Target, a HigB family toxin of a type II toxin-antitoxin system from Gammaproteobacteria: MKVVAVNRILEAQERYPNAHQHLQGWYQIMRESKFRSPEELRKTFGDIRGFNSSFKFPIPETTLLARTFINFEAQVVLIDDVVAGKH

Starting design, a 92-residue minibinder: SNMTPKEMRAEIIIVVKKLNKLLPKAMKKVKRKIAAKDTPELQDDKATIKKAKQTVADYYHDFKTNGNAGLEEILEDLQDLLKFLTILYKAI

Co-folded model of the target and the binder:
């Protein structure tokens, strides 16, 4: 899928250097994959929270959450933000 | 790709103009739909349009301030965002 607003990932990698590789791994999966539906997302990521266009991805081994808007027909992921906290 | 910096700059301006025409139309349409029947799906579509508007503004700022750096990435992302919003607008 095409990932738009990638600067939010870069900012998070600078802010949380210990999460750098985990964020890069998530970004690479999104960029290299063609998820056609929420069901296909869940086959890869498990029971992620999301509906309609909004999907929230826990970043493994971190406290980070990638909040996104996804258009499956367009094959585009818009990064809303990357936040720290319990999820 | 085969585009010169001058050609990329011209294309970025065209895409930004298209986005700046589409975004108010999409926001107006979603607000009318919410006023008729407010749903979580419509609130999510409104949030998507709002984020898209901010993202276009951020890319246009980078386009204006970064000289020739990153023009290809800016153009591709704006074209992808236009595709996203065109499909979203029709679906609302």
């Amino acid at each position: 899928m095409k990932v738009v607003a990638v600067n939010r990932i870069l900012e998070a990698q600078e802010r949380y250097p210990n999460a750098h590789q985990h964020l890069q791994g998530w970004y690479q999966i999104m960029r290299e994959s063609k998820f056609r539906s929420p069901e296909e997302l869940r086959k890869t990521f498990g029971d992620i929270r999301g509906f309609n266009s909004s999907f929230k991805f826990p970043i493994p081994e971190t406290t980070l959450l990638a909040r996104t808007f996804i258009n499956f027909e367009a094959q585009v992921v818009l990064i809303d933000d990357v936040v720290a906290g319990k999820h | 790709s085969n585009m010169t910096p001058k050609e990329m700059r011209a294309e970025i301006i065209i895409v930004v103009k298209k986005l700046n025409k589409l975004l108010p139309k999409a926001m107006k349409k979603v607000k009318r739909k919410i006023a008729a029947k407010d749903t979580p799906e419509l609130q999510d579509d409104k949030a998507t349009i709002k984020k898209a508007k901010q993202t276009v503004a951020d890319y246009y700022h980078d386009f204006k301030t970064n000289g020739n750096a990153g023009l290809e990435e800016i153009l591709e992302d704006l074209q992808d965002l236009l595709k996203f919003l065109t499909i979203l607008y029709k679906a609302i």

The site centered on target strands carrying Val4, Phe69, Val76 and Leu78. Around this hydrophobic patch lay the target's charged Lys2, Arg8 and Asp80, its Phe51–Ser53 loop and its Glu73–Ala74 loop. The binder faced them with helices 2 and 3. All structures and binding outcomes here were computed, and none was measured.

## Trial 1: F84W

Binder Phe84, on helix 3, rested against target Phe69, Ile70, Asn71 and Val76. The predicted effect of F84W on binding was strongly unfavorable. No reliable bound arrangement emerged, perhaps because the larger indole did not fit where the phenyl ring had sat.

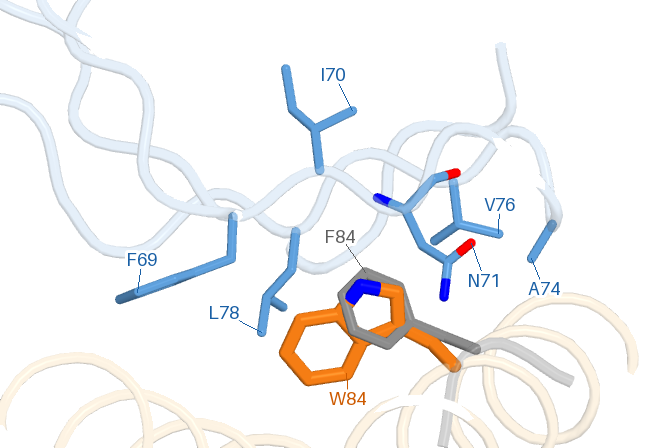
F84W near target Phe69, Asn71 and Val76, with the old side chain gray, the new one orange and target residues blue. Only one of the repeated predictions is pictured each time, with dashes for its possible hydrogen bonds; the text goes by what most predictions agree on, which may be fewer bonds.

## Trial 2: D58E and I87Q

Binder Asp58, on helix 2, formed a salt bridge with target Arg8, while Ile87, on helix 3, touched target Glu73 and Ala74. Grafting both substitutions onto the starting design improved its predicted grip, and they were carried forward.

Both new residues kept those contacts. Glutamate's longer reach may have suited Arg8, or glutamine the partly polar loop, but this trial could not separate their effects.

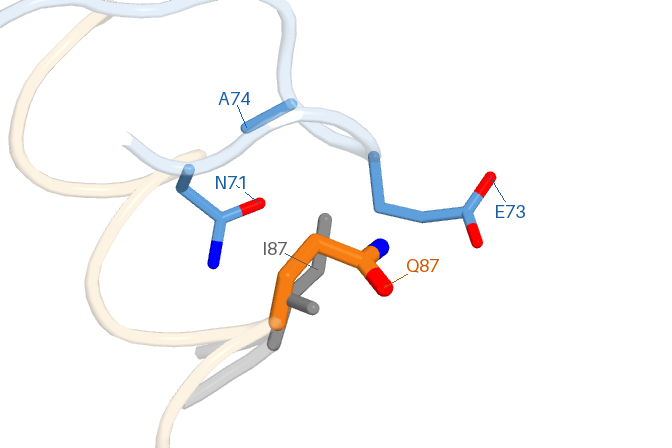
I87Q beside target Asn71, Glu73 and Ala74.

## Trial 3: D62A

Binder Asp62, on helix 2, had no lasting contact with the target. The modelled interface after D62A was more stable, and the substitution was kept. Alanine made no steady contact either, so any benefit was probably indirect, perhaps through its greater preference for helices.

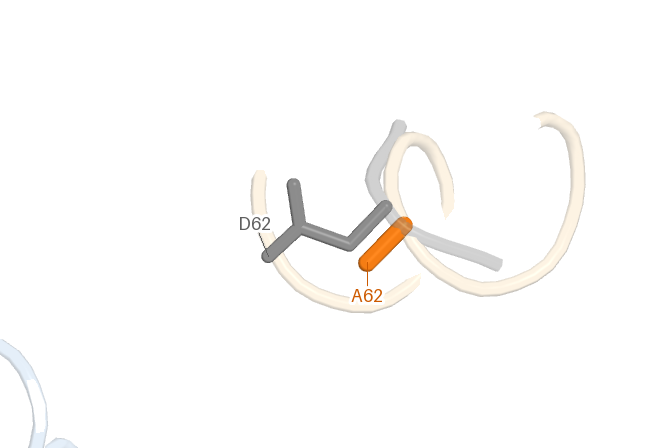
D62A, with no target residue close enough to draw.

## Trial 4: Q87I

Binder Gln87 lay against target Glu73 and Ala74, and Q87I restored the starting residue. Predicted engagement of the target waned sharply. Isoleucine touched both residues and target Asn71, while binder Lys51 lost its hydrogen bond to the backbone of target Asp80. These small shifts did not readily explain so large a drop.

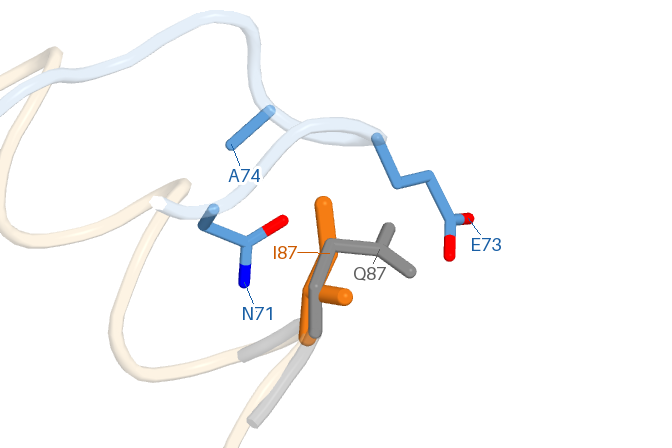
Q87I beside target Asn71, Glu73 and Ala74.

## Trial 5: K51W

Binder Lys51, on helix 2, lay across target Phe69 and Leu78 and held target Asp80 by a salt bridge and a backbone hydrogen bond, close to the like-charged Arg8. The computed binding call for K51W was a large loss.

Tryptophan spread over more of the target but made neither polar link, and binder Thr55 lost contact with target Arg8 and Leu78. Extra packing apparently could not replace these interactions.

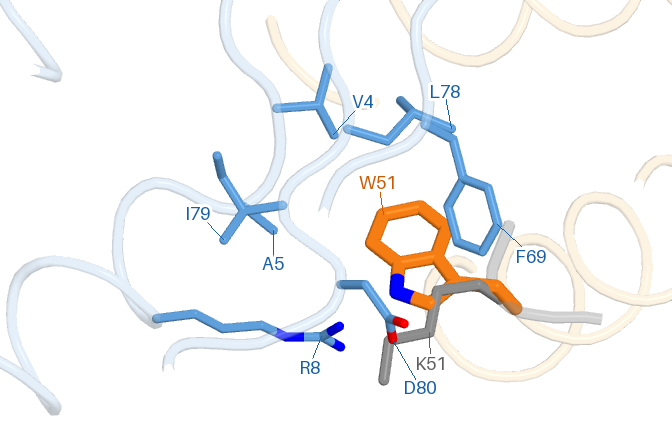
K51W among target Arg8, Phe69, Leu78 and Asp80.

## Trial 6: L88Y

Binder Leu88, on helix 3, only grazed target Ser53 and Asn71. The prediction placed L88Y below the best design so far. Tyrosine settled against Ser53, and binder Asp44 and Thr48 gained hydrogen bonds to that serine, so the contacts left the decline unexplained.

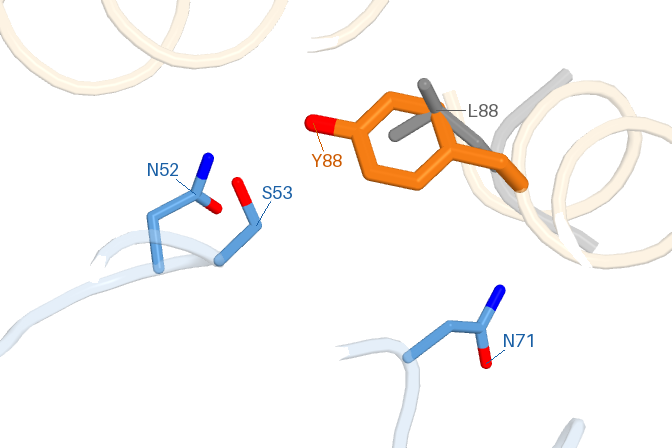
L88Y near target Asn52, Ser53 and Asn71.

## Trial 7: T48V

Binder Thr48, on helix 2, leaned on target Phe69. T48V was evaluated for its effect on binding, and the computed call was neutral, so threonine stayed. Valine, similar in shape, kept the Phe69 contact, suggesting that the hydroxyl contributed little.

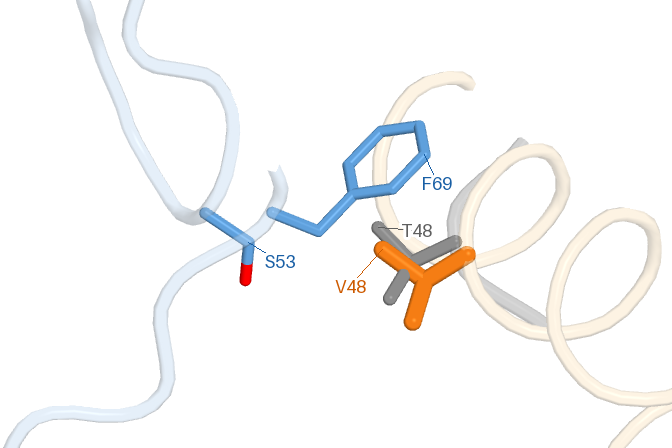
T48V beside target Ser53 and Phe69.

## Trial 8: D44Q and D80Y

Binder Asp44, on helix 2, touched target Phe51 and hydrogen-bonded to Asn52, Ser53 and Ser54. The binder's Asp80, on helix 3, met target Lys2 and Val76. Adding both substitutions to the best design so far loosened its predicted grip.

Tyr80 kept the same neighbors. Gln44 still bonded to the loop but no longer to Ser54, and binder Glu41 and Asp45 lost their hydrogen bonds to Asn52. The longer side chain may have disturbed this network, though neither substitution was tried alone.

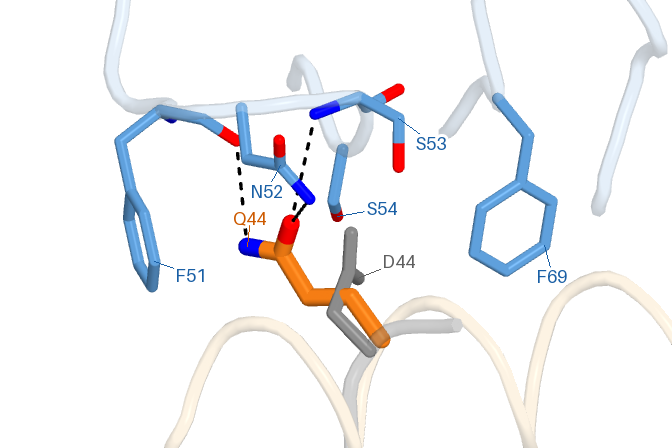
D44Q beside target Phe51, Asn52, Ser53 and Ser54.

## Trial 9: K51L and F84V

Binder Lys51 paired with target Asp80, and binder Phe84 covered target Phe69 and Val76. After K51L and F84V, the interface was expected to be far less stable. The variant could not be placed with confidence. Losing the charge, the aromatic ring or both could have been responsible.

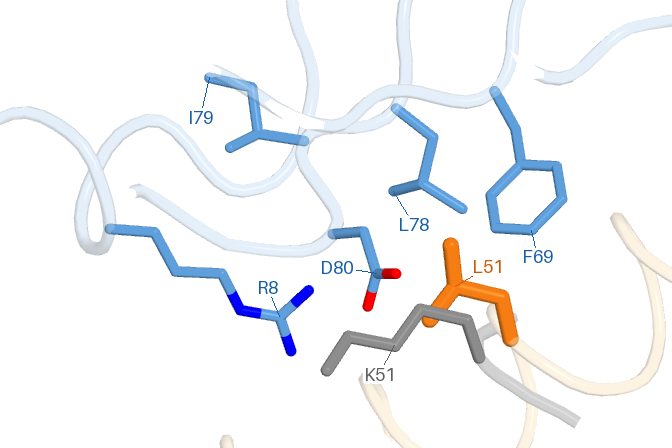
K51L near target Arg8, Phe69, Leu78 and Asp80.

## Trial 10: F84Q

F84Q put a polar amide where the binder's ring had touched target Phe69, Ile70, Asn71 and Val76. Modelled engagement fell steeply, leaving no dependable picture of the complex. Glutamine was probably a poor partner for this largely hydrophobic surface.

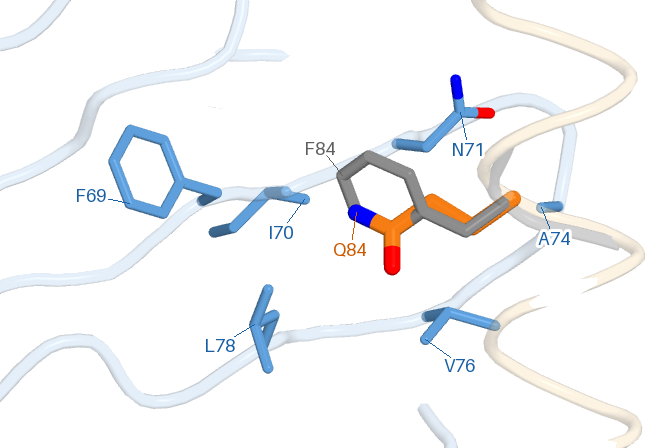
F84Q laid onto the earlier design's pose, near target Phe69, Asn71 and Val76.

## Trial 11: E58K

E58K reversed the charge of binder Glu58, the salt-bridge partner of target Arg8. The predicted binding call was a heavy loss, and the binder's placement became uncertain. Aspartate and glutamate had both paired with the arginine, whereas lysine would likely repel it.

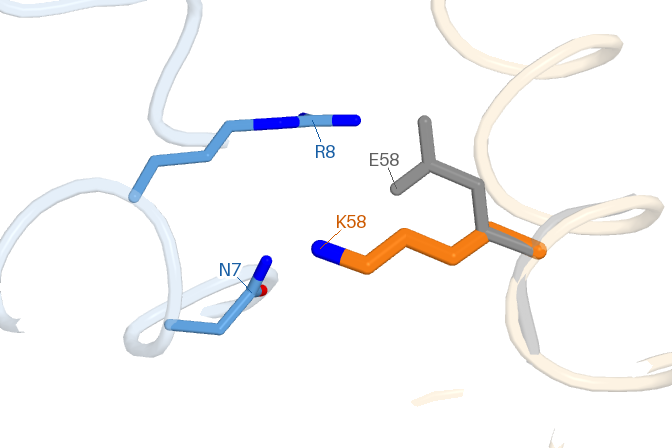
E58K laid onto the earlier design's pose, near target Asn7 and Arg8.

## Trial 12: D77N

Binder Asp77, on helix 3, sat against target Val4. In predicted binding, D77N ranked far below the best design so far.

Asparagine only brushed target Val3, Val4 and Ala5, while binder Asp44, Ala47 and Tyr59 lost packing against target Phe51, Phe69 and Val4, respectively. The negative charge, near target Lys2, may have helped seat the whole binder.

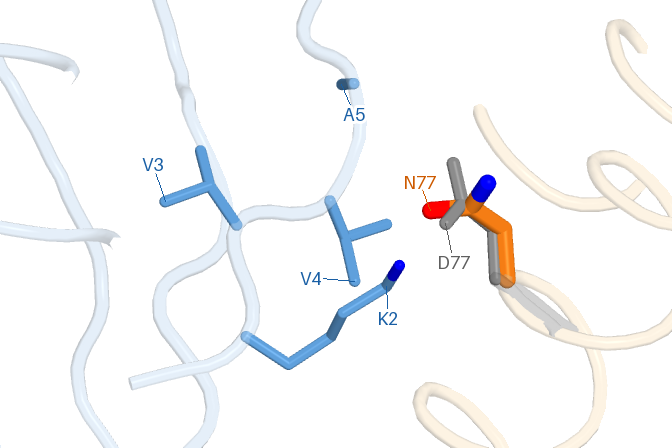
D77N near target Lys2, Val3, Val4 and Ala5.

## Trial 13: F84M and L88F

Binder Phe84 occupied the patch around target Phe69 and Val76, while Leu88, a helical turn away, skimmed target Ser53 and Asn71. The computed verdict on F84M with L88F was strongly unfavorable, with no trustworthy bound structure. A ring at 88 seemingly could not stand in for one at 84, although either substitution might have done the damage.

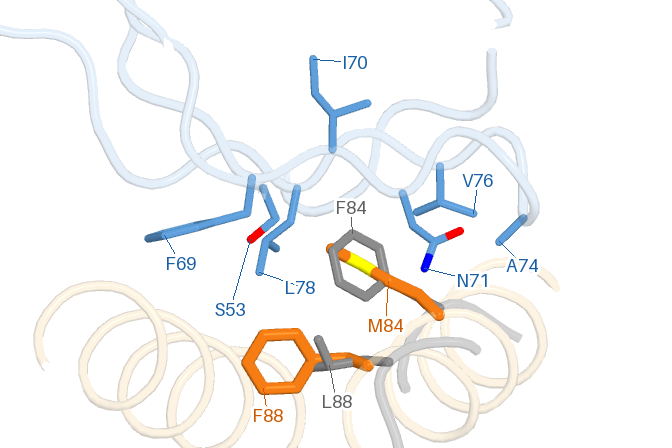
F84M and L88F near target Ser53, Phe69, Asn71 and Val76.

## Trial 14: D80A

The binder's Asp80 touched target Lys2 and Val76. Grafting D80A onto the best design so far tightened its predicted grip, and it was carried forward.

Alanine kept the Val76 contact, and binder Asp77 gained a salt bridge with Lys2. That bridge had also appeared in the poorer variant containing Tyr80, so it did not guarantee a gain. A small nonpolar side chain may simply have sat better beside valine.

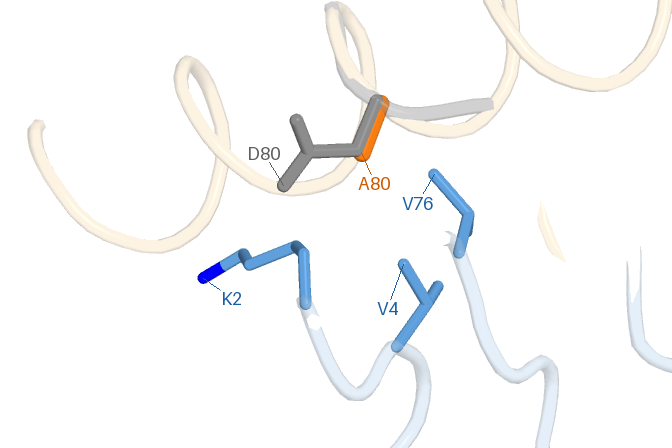
D80A beside target Lys2, Val4 and Val76.

## Trial 15: H61Y and Q87I

Binder His61, on helix 2, had no persistent target contact, and Gln87 now touched only target Glu73. The modelled interface after H61Y and Q87I was about as stable as before, and neither was kept.

Tyr61 also found no steady partner, while Ile87 met target Glu73 and Ala74. The contrast with trial 4 could have reflected Tyr61 or the intervening D80A; the contacts did not settle it.

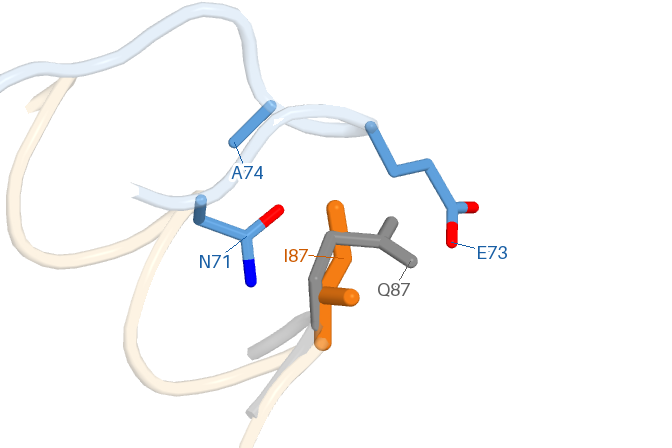
Q87I near target Asn71, Glu73 and Ala74.

## Trial 16: P40M and T48L

On binder helix 2, Pro40 rested on target Phe51 and Thr48 on target Phe69. Predicted engagement by the double variant persisted essentially unchanged, and it was not adopted.

Methionine and leucine kept those partners. Binder Gln87 gained a hydrogen bond to target Asn71, while binder Leu81 lost contact with target Val4 and Leu78, so gains and losses may have cancelled.

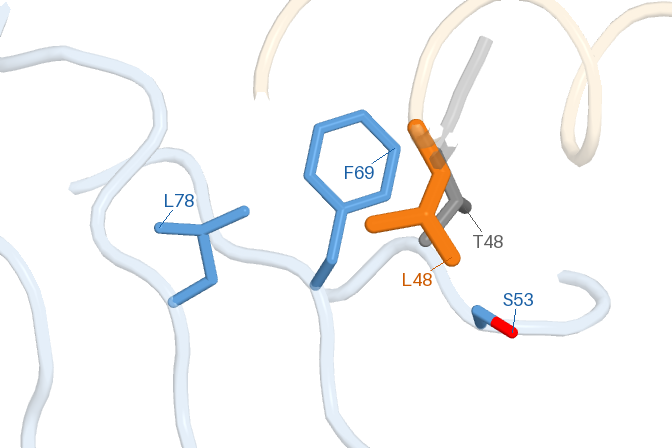
T48L beside target Ser53, Phe69 and Leu78.

## Trial 17: D45E and L81F

Binder Asp45, on helix 2, hydrogen-bonded to target Asn52, and Leu81, on helix 3, nestled against target Val4 and Leu78. The computed binding call for the pair was a large loss.

Both replacements kept those contacts, but binder Glu41 and Asp44 each lost a hydrogen bond, and binder Asp77 left target Val4. Added bulk at either position may have shifted the helices, despite new hydrogen bonds to target Ser53.

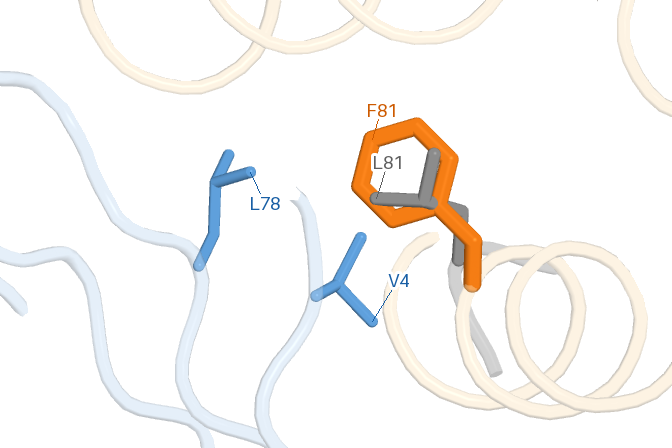
L81F beside target Val4 and Leu78.

## The design and its interface

The best design overall came from trial 14. It carried D58E, D62A, D80A and I87Q, had a confidently modelled interface and ranked far above the start in predicted binding.

Its sequence: SNMTPKEMRAEIIIVVKKLNKLLPKAMKKVKRKIAAKDTPELQDDKATIKKAKQTVAEYYHAFKTNGNAGLEEILEDLQALLKFLTQLYKAI

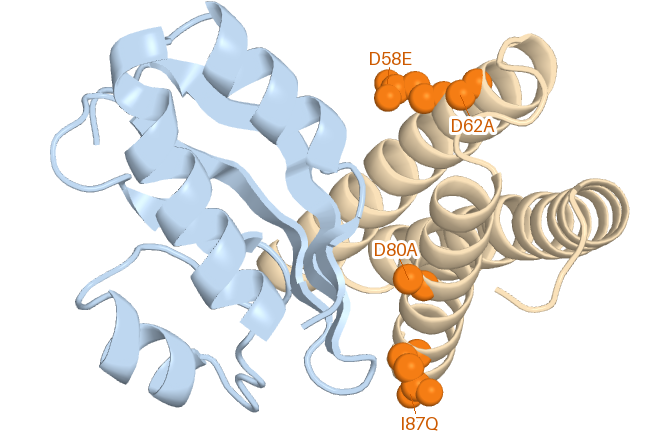
The whole final complex, with the target pale blue, the binder pale orange and side chains that differ from the start as orange spheres.

At the center of the interface, the predictions favored phenylalanine at binder position 84, with Leu81 and a small Ala80 alongside it on the hydrophobic strands. Around them they favored complementary charges: binder Lys51 for target Asp80, Glu58 for target Arg8 and Asp77 for target Lys2. The binder's short Asp44 and Asp45 held the polar stretch around target Asn52.

Binder position 48 tolerated nonpolar replacements, alanine was preferred to aspartate at 62, and glutamine was the safer choice at 87. The predictions argued against replacing Phe84, removing or reversing the paired charges, and putting an aromatic ring at 88. Larger side chains at 44, 45, 80 and 81 also fared poorly, though they were tried only in pairs.